The target was a response regulator from Chloroflexota.

Target sequence: MKKILLIEDVADTVELVRRILTSRGYEFLHAPDAETGLRSALEFMPDLILLDLGLPDYDGQTLAGWIHNEKILLSTPLIAFTAWPEETAREMVNSYGFTGYISKPIVNVNAFVERVVSFIK

Starting nanobody, numbered sequentially along the chain: ELQLVESGGGLVQAGGSLTVSCAASGDISSVSVMGWSRQAPGKERELVAEIYNNGRLYYADTVKGRFTISRDNAKNTLYLQMNSLKPEDTAMYYCAAFVIRNNIISYHWGQGTQVTVSG

Predicted starting complex, target first:
């Protein structure tokens, strides 16, 4: 069973992503902030991390740096989950070592799931 | 047309138990998830529990170990068994259905049933 960790503070977004991924057979894990997100990633070793860039304690770029300092997480896909414009999201991926990005809002369930799955190796 | 009708609410003493029910009728073929949310006076609605068509369950941390969600597929009826009730569980309890059509998600709500925990 593939495990997907969402690091996100907005309850409506968390509920939506959980419903989609759980319905499609994935194990859904959630952390509400950057510090909890890092601990959860280390404890549960998810197959993919979806990371909101606007967390309440630290920004997602900071958390990306923390994750990359952990050798056991270096091979774990780290995906920015963001409403930022496509060009800005690409720059973020390139600058901070994200594996890729997925845009908010989710407008097509199959497209979202296919995009997520495309990052899991 | 999907319709959800809640029943079974009432007044119960703290520490007591109560089961609420939700009968679903109409176009149920696209329903992927059913669940319960609640809203206390002056507060935002919060998700309580869900049951997925694949048999998976979700519970909010505030109700884990006390509440049990279940579904009778033959009757298209959703249940929430609430044990060890506390005054903070007092709320209007809404049945909800999460529907996927053409890869678009929509939410359907019942009218609610009131649960009041005294003591």
């Amino acid at each position: 069973m593939k495990k997907i960790l969402l690091i996100e503070d907005v309850a409506d977004t968390v509920e939506l992503v959980r419903r989609i991924l759980t319905s499609r057979g994935y194990e859904f894990l959630h952390a509400p902030d950057a510090e909890t997100g890092l601990r959860s990633a280390l404890e549960f070793m998810p197959d993919l991390i979806l990371l909101d860039l606007g967390l309440p304690d630290y920004d997602g770029q900071t958390l990306a740096g923390w994750i990359h300092n952990e050798k056991i997480l270096l091979s774990t896909p780290l995906i920015a989950f963001t409403a930022w414009p496509e060009e800005t999201a690409r720059e973020m991926v390139n600058s901070y070592g994200f594996t890729g990005y997925i845009s908010k809002p989710i407008v097509n369930v199959n497209a979202f799931v296919e995009r997520v799955v495309s990052f899991i190796k | 047309e999907l319709q959800l009708v809640e029943s079974g609410g009432g007044l119960v003493q703290a520490g007591g138990s109560l089961t609420v029910s939700c009968a679903a009728s109409g176009d149920i073929s696209s329903v992927s998830v059913m669940g319960w949310s609640r809203q206390a006076p002056g507060k935002e609605r919060e998700l309580v529990a869900e049951i997925y068509n694949n048999g998976r369950l979700y519970y909010a941390d505030t109700v884990k170990g006390r509440f049990t969600i279940s579904r009778d597929n033959a009757k298209n009826t959703l249940y929430l068994q609430m044990n060890s009730l506390k005054p903070e569980d007092t709320a209007m309890y809404y049945c909800a259905a999460f529907v996927i059509r053409n890869n678009i998600i929509s939410y359907h709500w019942g009218q609610g049933t009131q649960v009041t925990v005294s003591g």

All complexes were modeled, and the binding outcomes drawn from them were predictions rather than measurements.

## Trial 1: F98 and I105

F98->L/I105->L greatly weakened predicted binding. In the binder's CDR3, F98 had rested against target L16 and R19, and I105 against target L16, I20 and V109. The variant could not be placed reliably. Since leucine kept both sites hydrophobic, side-chain shape probably mattered at one or both.

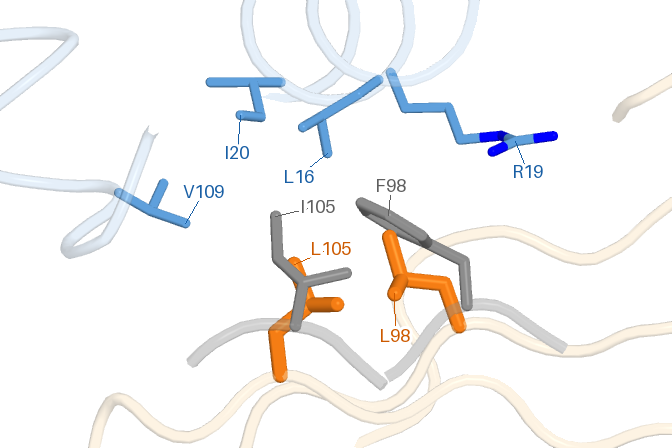
F98->L/I105->L overlaid on the parent pose near target L16, R19, I20 and V109, with old side chains gray, new ones orange and target residues blue. Throughout, dashed lines are the polar contacts of just the one model drawn; only those that persist from model to model count as bonds in the text.

## Trial 2: Y52 and Y58

Our model estimated that Y52->Q/Y58->S sharply diminished binding. In CDR2, Y52 had covered target R19, T22 and S23, while Y58 met target R18. No dependable pose emerged, and the smaller polar side chains may have been poor substitutes for rings lying along the target helix.

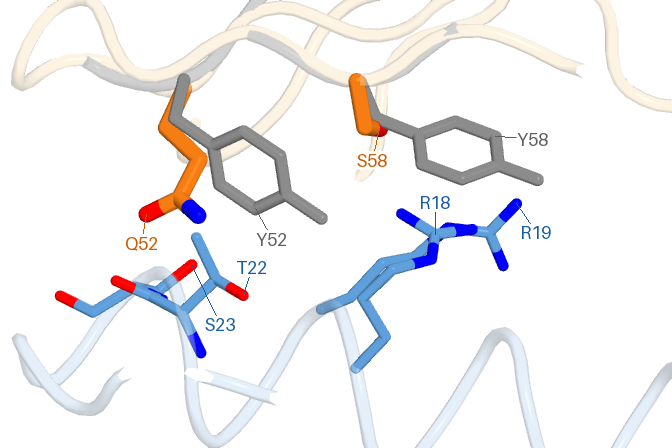
Y52->Q/Y58->S on the parent pose, with target R18, R19, T22 and S23.

## Trial 3: N54

N54->S was flagged for a large drop in predicted affinity. This CDR2 asparagine had hydrogen-bonded to the backbone of target T22. Serine may have been too short to reach it, although the variant's placement was too uncertain to confirm that.

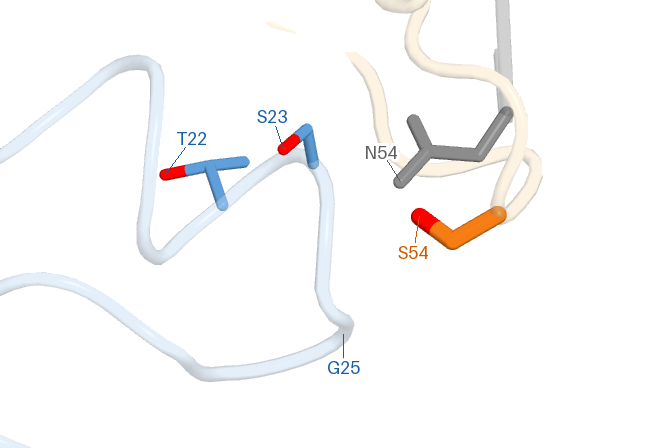
N54->S beside target T22, S23 and G25.

## Trial 4: S32 and N103

As a result of S32->R/N103->Y, much of the predicted affinity was lost. S32 in CDR1 had only grazed target S23. N103 in CDR3 had packed against target N108 and N110, hydrogen-bonded to N110 and made a backbone-to-backbone hydrogen bond with target V109. A bulky tyrosine could have disturbed that arrangement, but the pose was unresolved and the arginine might also have contributed.

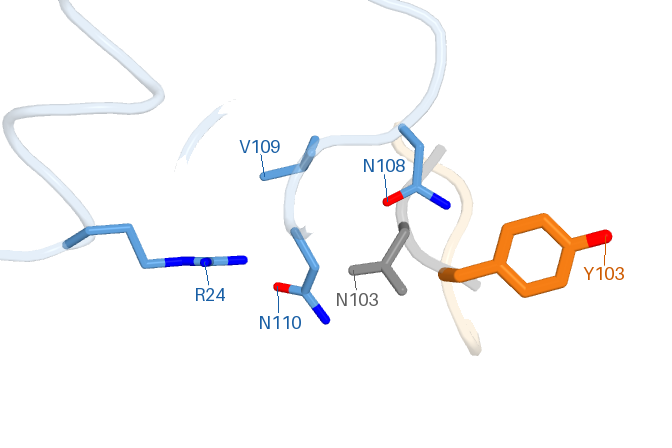
N103->Y on the parent pose, with target N108, V109 and N110.

## Trial 5: Y52 and R56

Model output for Y52->A/R56->Y showed severely impaired binding. R56 in CDR2 had contacted target M1, T22 and G25 and hydrogen-bonded to the backbone of target G25 and Y26. The variant had no convincing placement. Losing those bonds, the Y52 ring or both could have been responsible.

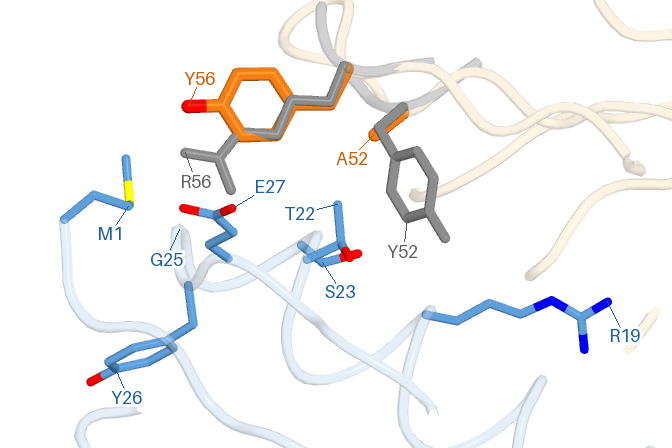
Y52->A/R56->Y on the parent pose, with target M1, R19, T22, S23, G25 and Y26.

## Trial 6: Y58

Y58->Q greatly weakened predicted binding. The binder's tyrosine had lain against target R18, and the new contacts could not be established. An aromatic face suits the flat, charged end of arginine, and flexible glutamine probably could not offer the same support.

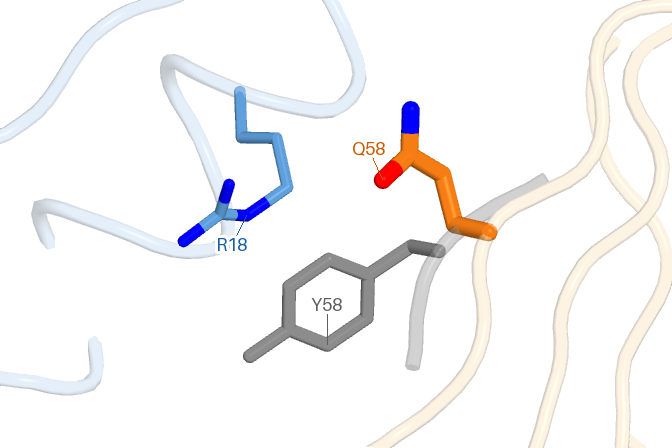
Y58->Q beside target R18.

## Trial 7: R56 and F98

Our model estimated that R56->K/F98->L cut binding substantially. Lysine kept the charge but not the forked group with which arginine could bond to the target backbone, while leucine removed the ring beside target L16 and R19. With no trustworthy pose, either loss remained a plausible cause.

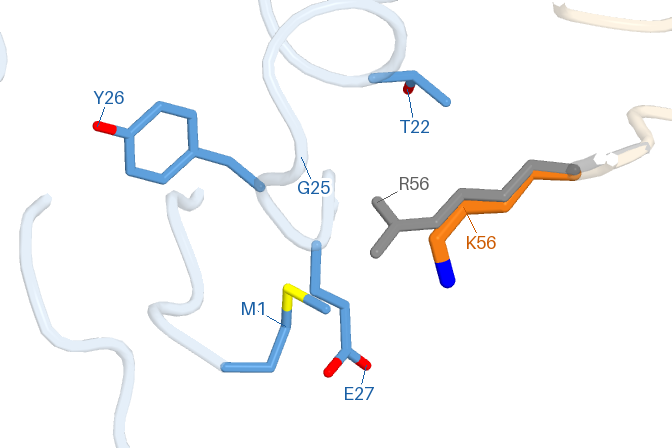
R56->K on the parent pose, with target M1, T22, G25 and Y26.

## Trial 8: S32

S32->Q was flagged for higher predicted affinity, and this variant replaced the starting design as the parent sequence. Glutamine, like serine, only brushed target S23. Elsewhere, binder R56 lost its packing and hydrogen bond with target G25. These contacts did not explain the gain.

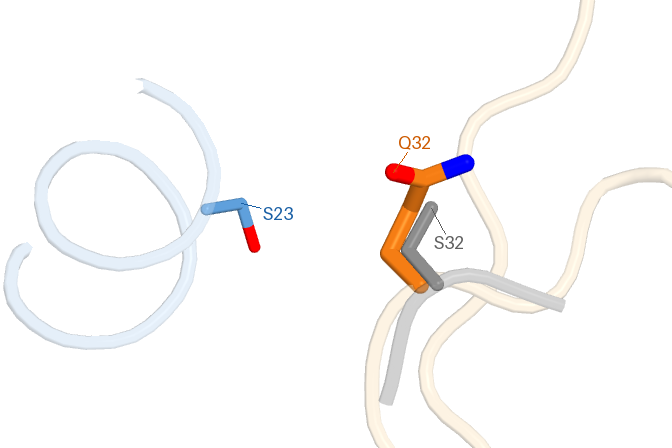
S32->Q beside target S23.

## Trial 9: Y58

As a result of Y58->A, predicted affinity fell. The modeled pose was uncertain, but a methyl group was unlikely to reach target R18 as the ring had. Together with the glutamine variant, this suggested a preference for an aromatic side chain here.

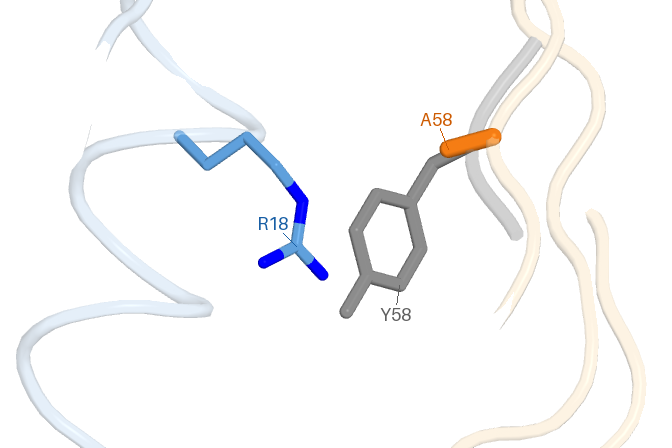
Y58->A beside target R18.

## Trial 10: F98

Model output for F98->Q showed heavily impaired binding. The binder's phenylalanine had packed against target L16 and R19, a surface that polar glutamine presumably suited poorly. Although no reliable pose was found, this single replacement showed that position 98 was sensitive on its own.

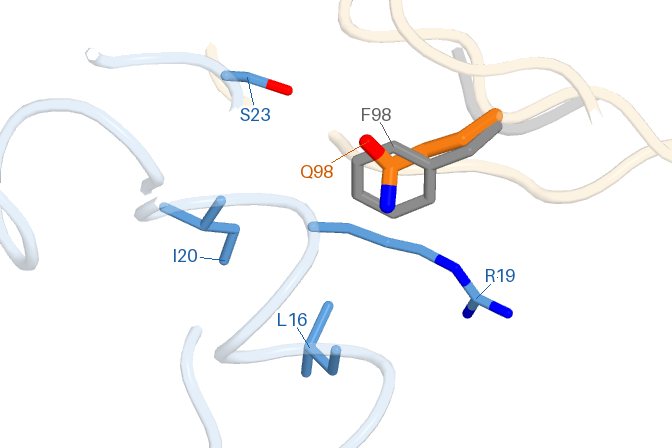
F98->Q on the parent pose, with target L16, R19, I20 and S23.

## Trial 11: Y58 and F98

Y58->W/F98->L sharply weakened predicted binding. It enlarged the ring facing target R18 and removed the one facing target L16 and R19, leaving the binder's placement unclear. Every variant carrying F98->L had fared badly, so this result could not establish whether tryptophan was tolerated.

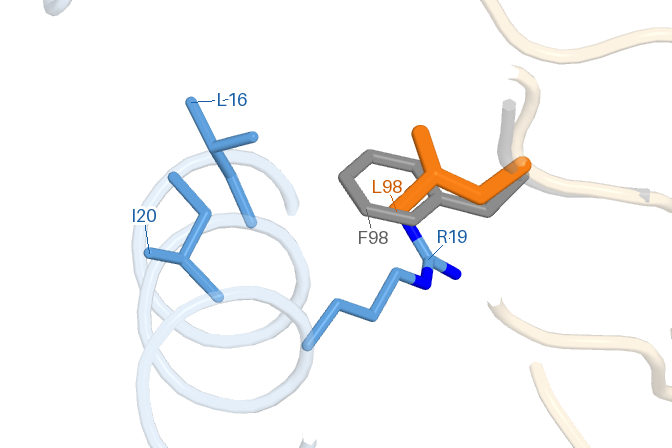
F98->L on the parent pose, with target L16, R19 and I20.

## Trial 12: R56 and N103

Our model estimated that R56->K/N103->T diminished binding. Lysine preserved the contact with target T22. Threonine still touched target N108 but lost the packing on N110 and the hydrogen bonds to V109 and N110, while binder E50 stopped packing against target R19. The contacts pointed toward position 103, though neither replacement was tested alone.

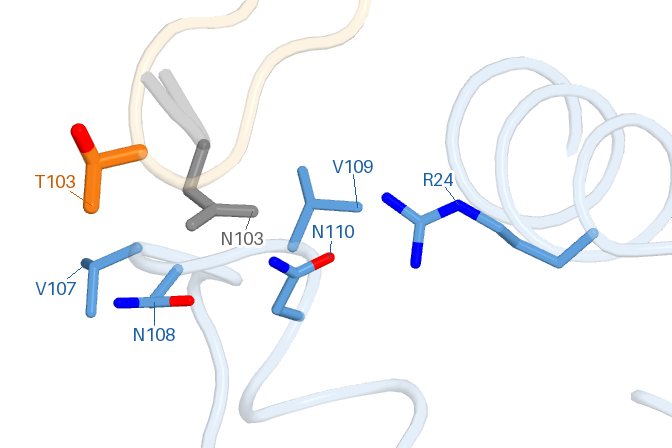
N103->T beside target V107, N108, V109 and N110.

## Trial 13: R56 and F98

R56->H/F98->Y was flagged for lower predicted affinity. Histidine shortened the side chain that had met target T22, and tyrosine added a hydroxyl to the ring beside target L16 and R19. Burying that hydroxyl may have been costly, but the pose was too doubtful to support a firm explanation.

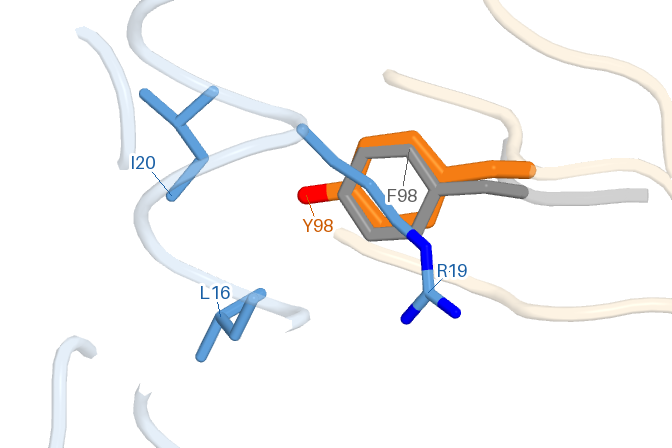
F98->Y beside target L16, R19 and I20.

## Trial 14: Y58 and I105

As a result of Y58->F/I105->A, predicted affinity rose, and both replacements entered the parent sequence. F58 kept the packing against target R18. A105 barely reached target L16 and V109, which isoleucine had packed against. Binder F98 gained contact with target I20 and binder Y107 with target R19, although binder N103 lost its bond to the backbone of target N110. The smaller residue may have let neighboring CDR3 side chains settle closer.

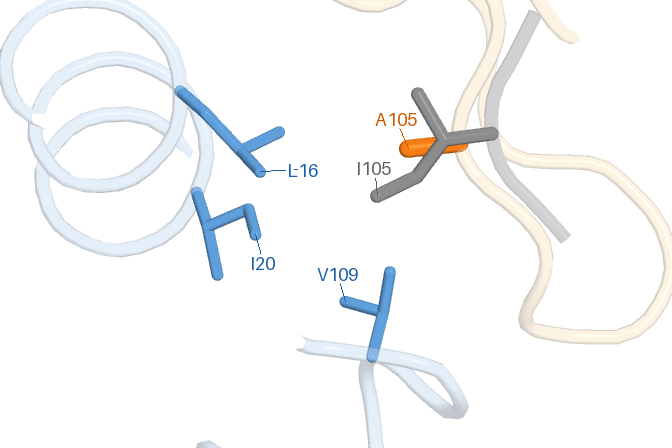
I105->A beside target L16, I20 and V109.

## Trial 15: Y52 and R56

Model output for Y52->R/R56->K showed greatly impaired binding. In the parent sequence, Y52 had lain across target R19, T22 and S23, and R56 had met target M1 and T22. The new arrangement was unresolved, but exchanging a ring for a positive charge near R19 could have both cost packing and introduced repulsion.

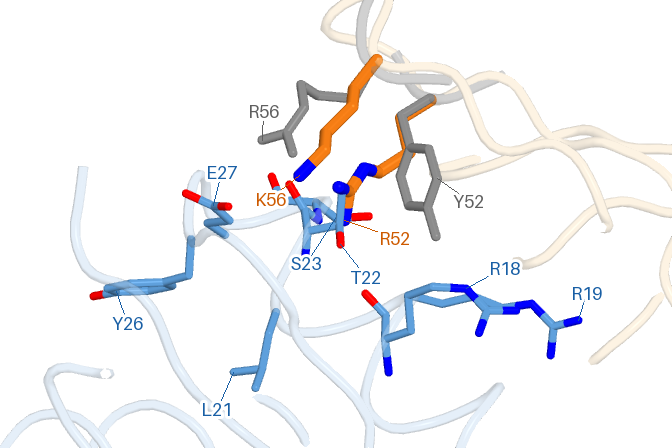
Y52->R/R56->K on the parent pose, with target R18, R19, T22 and S23.

## Trial 16: Y52 and N103

Y52->H/N103->M severely weakened predicted binding. Histidine offered a smaller ring to the target helix, and methionine lacked the amide suited to hydrogen bonding with target N110. Either could have mattered, and the model gave no credible pose to distinguish them.

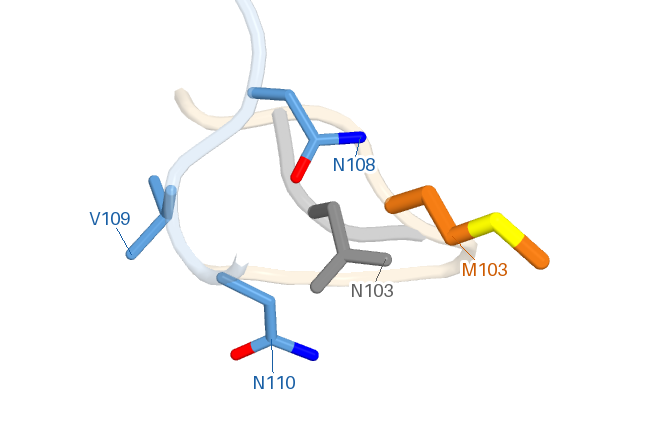
N103->M on the parent pose, with target N108, V109 and N110.

## Trial 17: Q32

Our model estimated that Q32->E left binding about the same, so the parent sequence kept glutamine. Both side chains only skimmed target S23, which suggested that this peripheral site could accept a negative charge. Binder E50 lost its salt bridge to target R18 without an evident penalty.

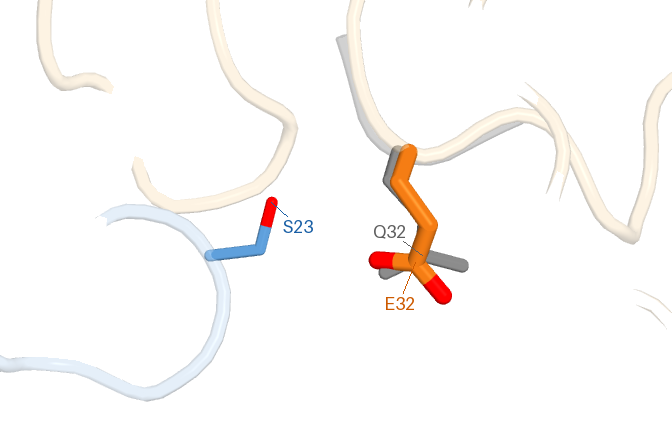
Q32->E beside target S23.

## Trial 18: R56 and Y107

R56->V/Y107->T was flagged for higher predicted affinity, and both replacements were carried forward. Valine kept contact with target T22 but not M1. In CDR3, threonine scarcely reached target R19, giving up the tyrosine's packing and hydrogen bond. Binder E50 lost its salt bridge to target R18 and binder Y52 its contact with target S23, while binder N103 regained its bond to the backbone of target N110. A small shift in fit may have helped, but the contacts did not clearly explain the gain.

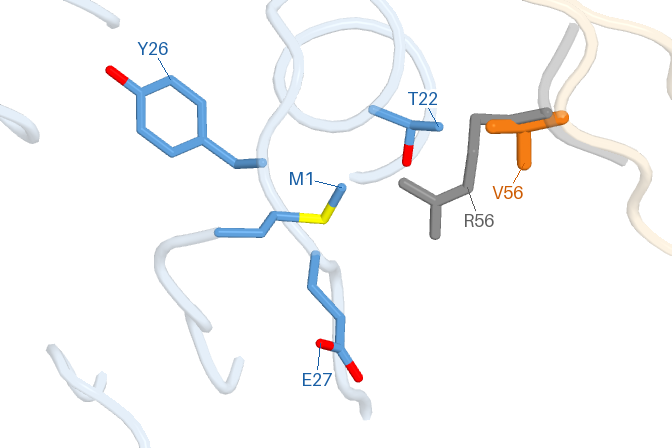
R56->V beside target M1, T22, Y26 and E27.

## Trial 19: F58

With F58->Y, predicted affinity was neither appreciably gained nor lost, and the parent sequence kept phenylalanine. Both rings packed against target R18, so the hydroxyl appeared dispensable. This hinted that I105->A had driven the gain in trial 14, although the surrounding sequence had since changed.

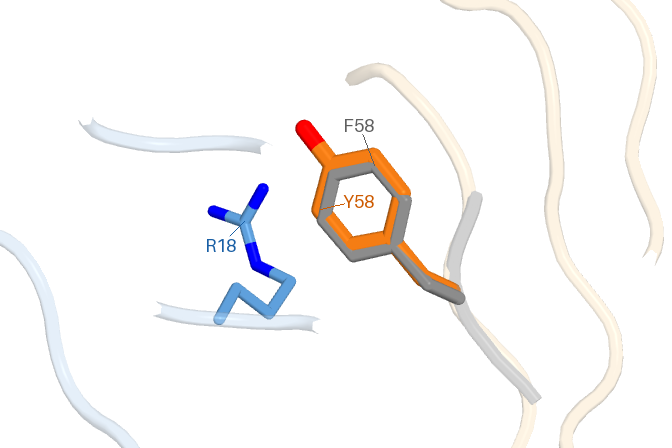
F58->Y beside target R18.

## The resulting design

The best design came from trial 18 and carried S32->Q/R56->V/Y58->F/I105->A/Y107->T. Its predicted binding was far better than that of the start, and its interface was modeled with moderate confidence.

Final sequence: ELQLVESGGGLVQAGGSLTVSCAASGDISSVQVMGWSRQAPGKERELVAEIYNNGVLFYADTVKGRFTISRDNAKNTLYLQMNSLKPEDTAMYYCAAFVIRNNIASTHWGQGTQVTVSG

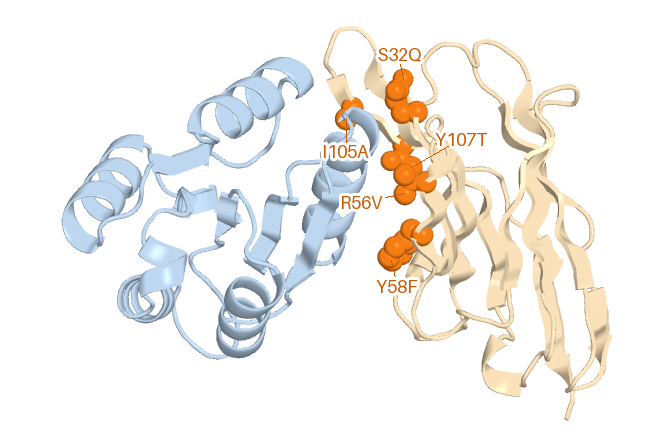
The final complex, with the target pale blue, the binder pale orange and side chains that differ from the start as orange spheres.

## What the predictions favored

The predictions favored aromatic side chains along the target helix from E15 to S23. Binder position 58 did best with phenylalanine or tyrosine against target R18, and position 98 with phenylalanine against target L16, R19 and I20. Tyrosine at binder position 52, over target R19 and T22, also appeared important, though it was only replaced alongside other residues.

The favored polar anchors were binder N54, bonded to the backbone of target T22, and binder N103, against target N108 to N110, the latter also judged only from paired replacements. Binder E50 formed a salt bridge with target R19, while binder V33, L47 and I100 packed against target R19, E15 and V109, respectively. These last positions were never varied.

Around that core, the predictions favored glutamine or glutamate at binder position 32 and, within paired replacements, smaller side chains: valine at 56, alanine at 105 and threonine at 107. They argued against removing the rings at 58 or 98 or shortening N54, and, less directly, against replacing Y52 or N103.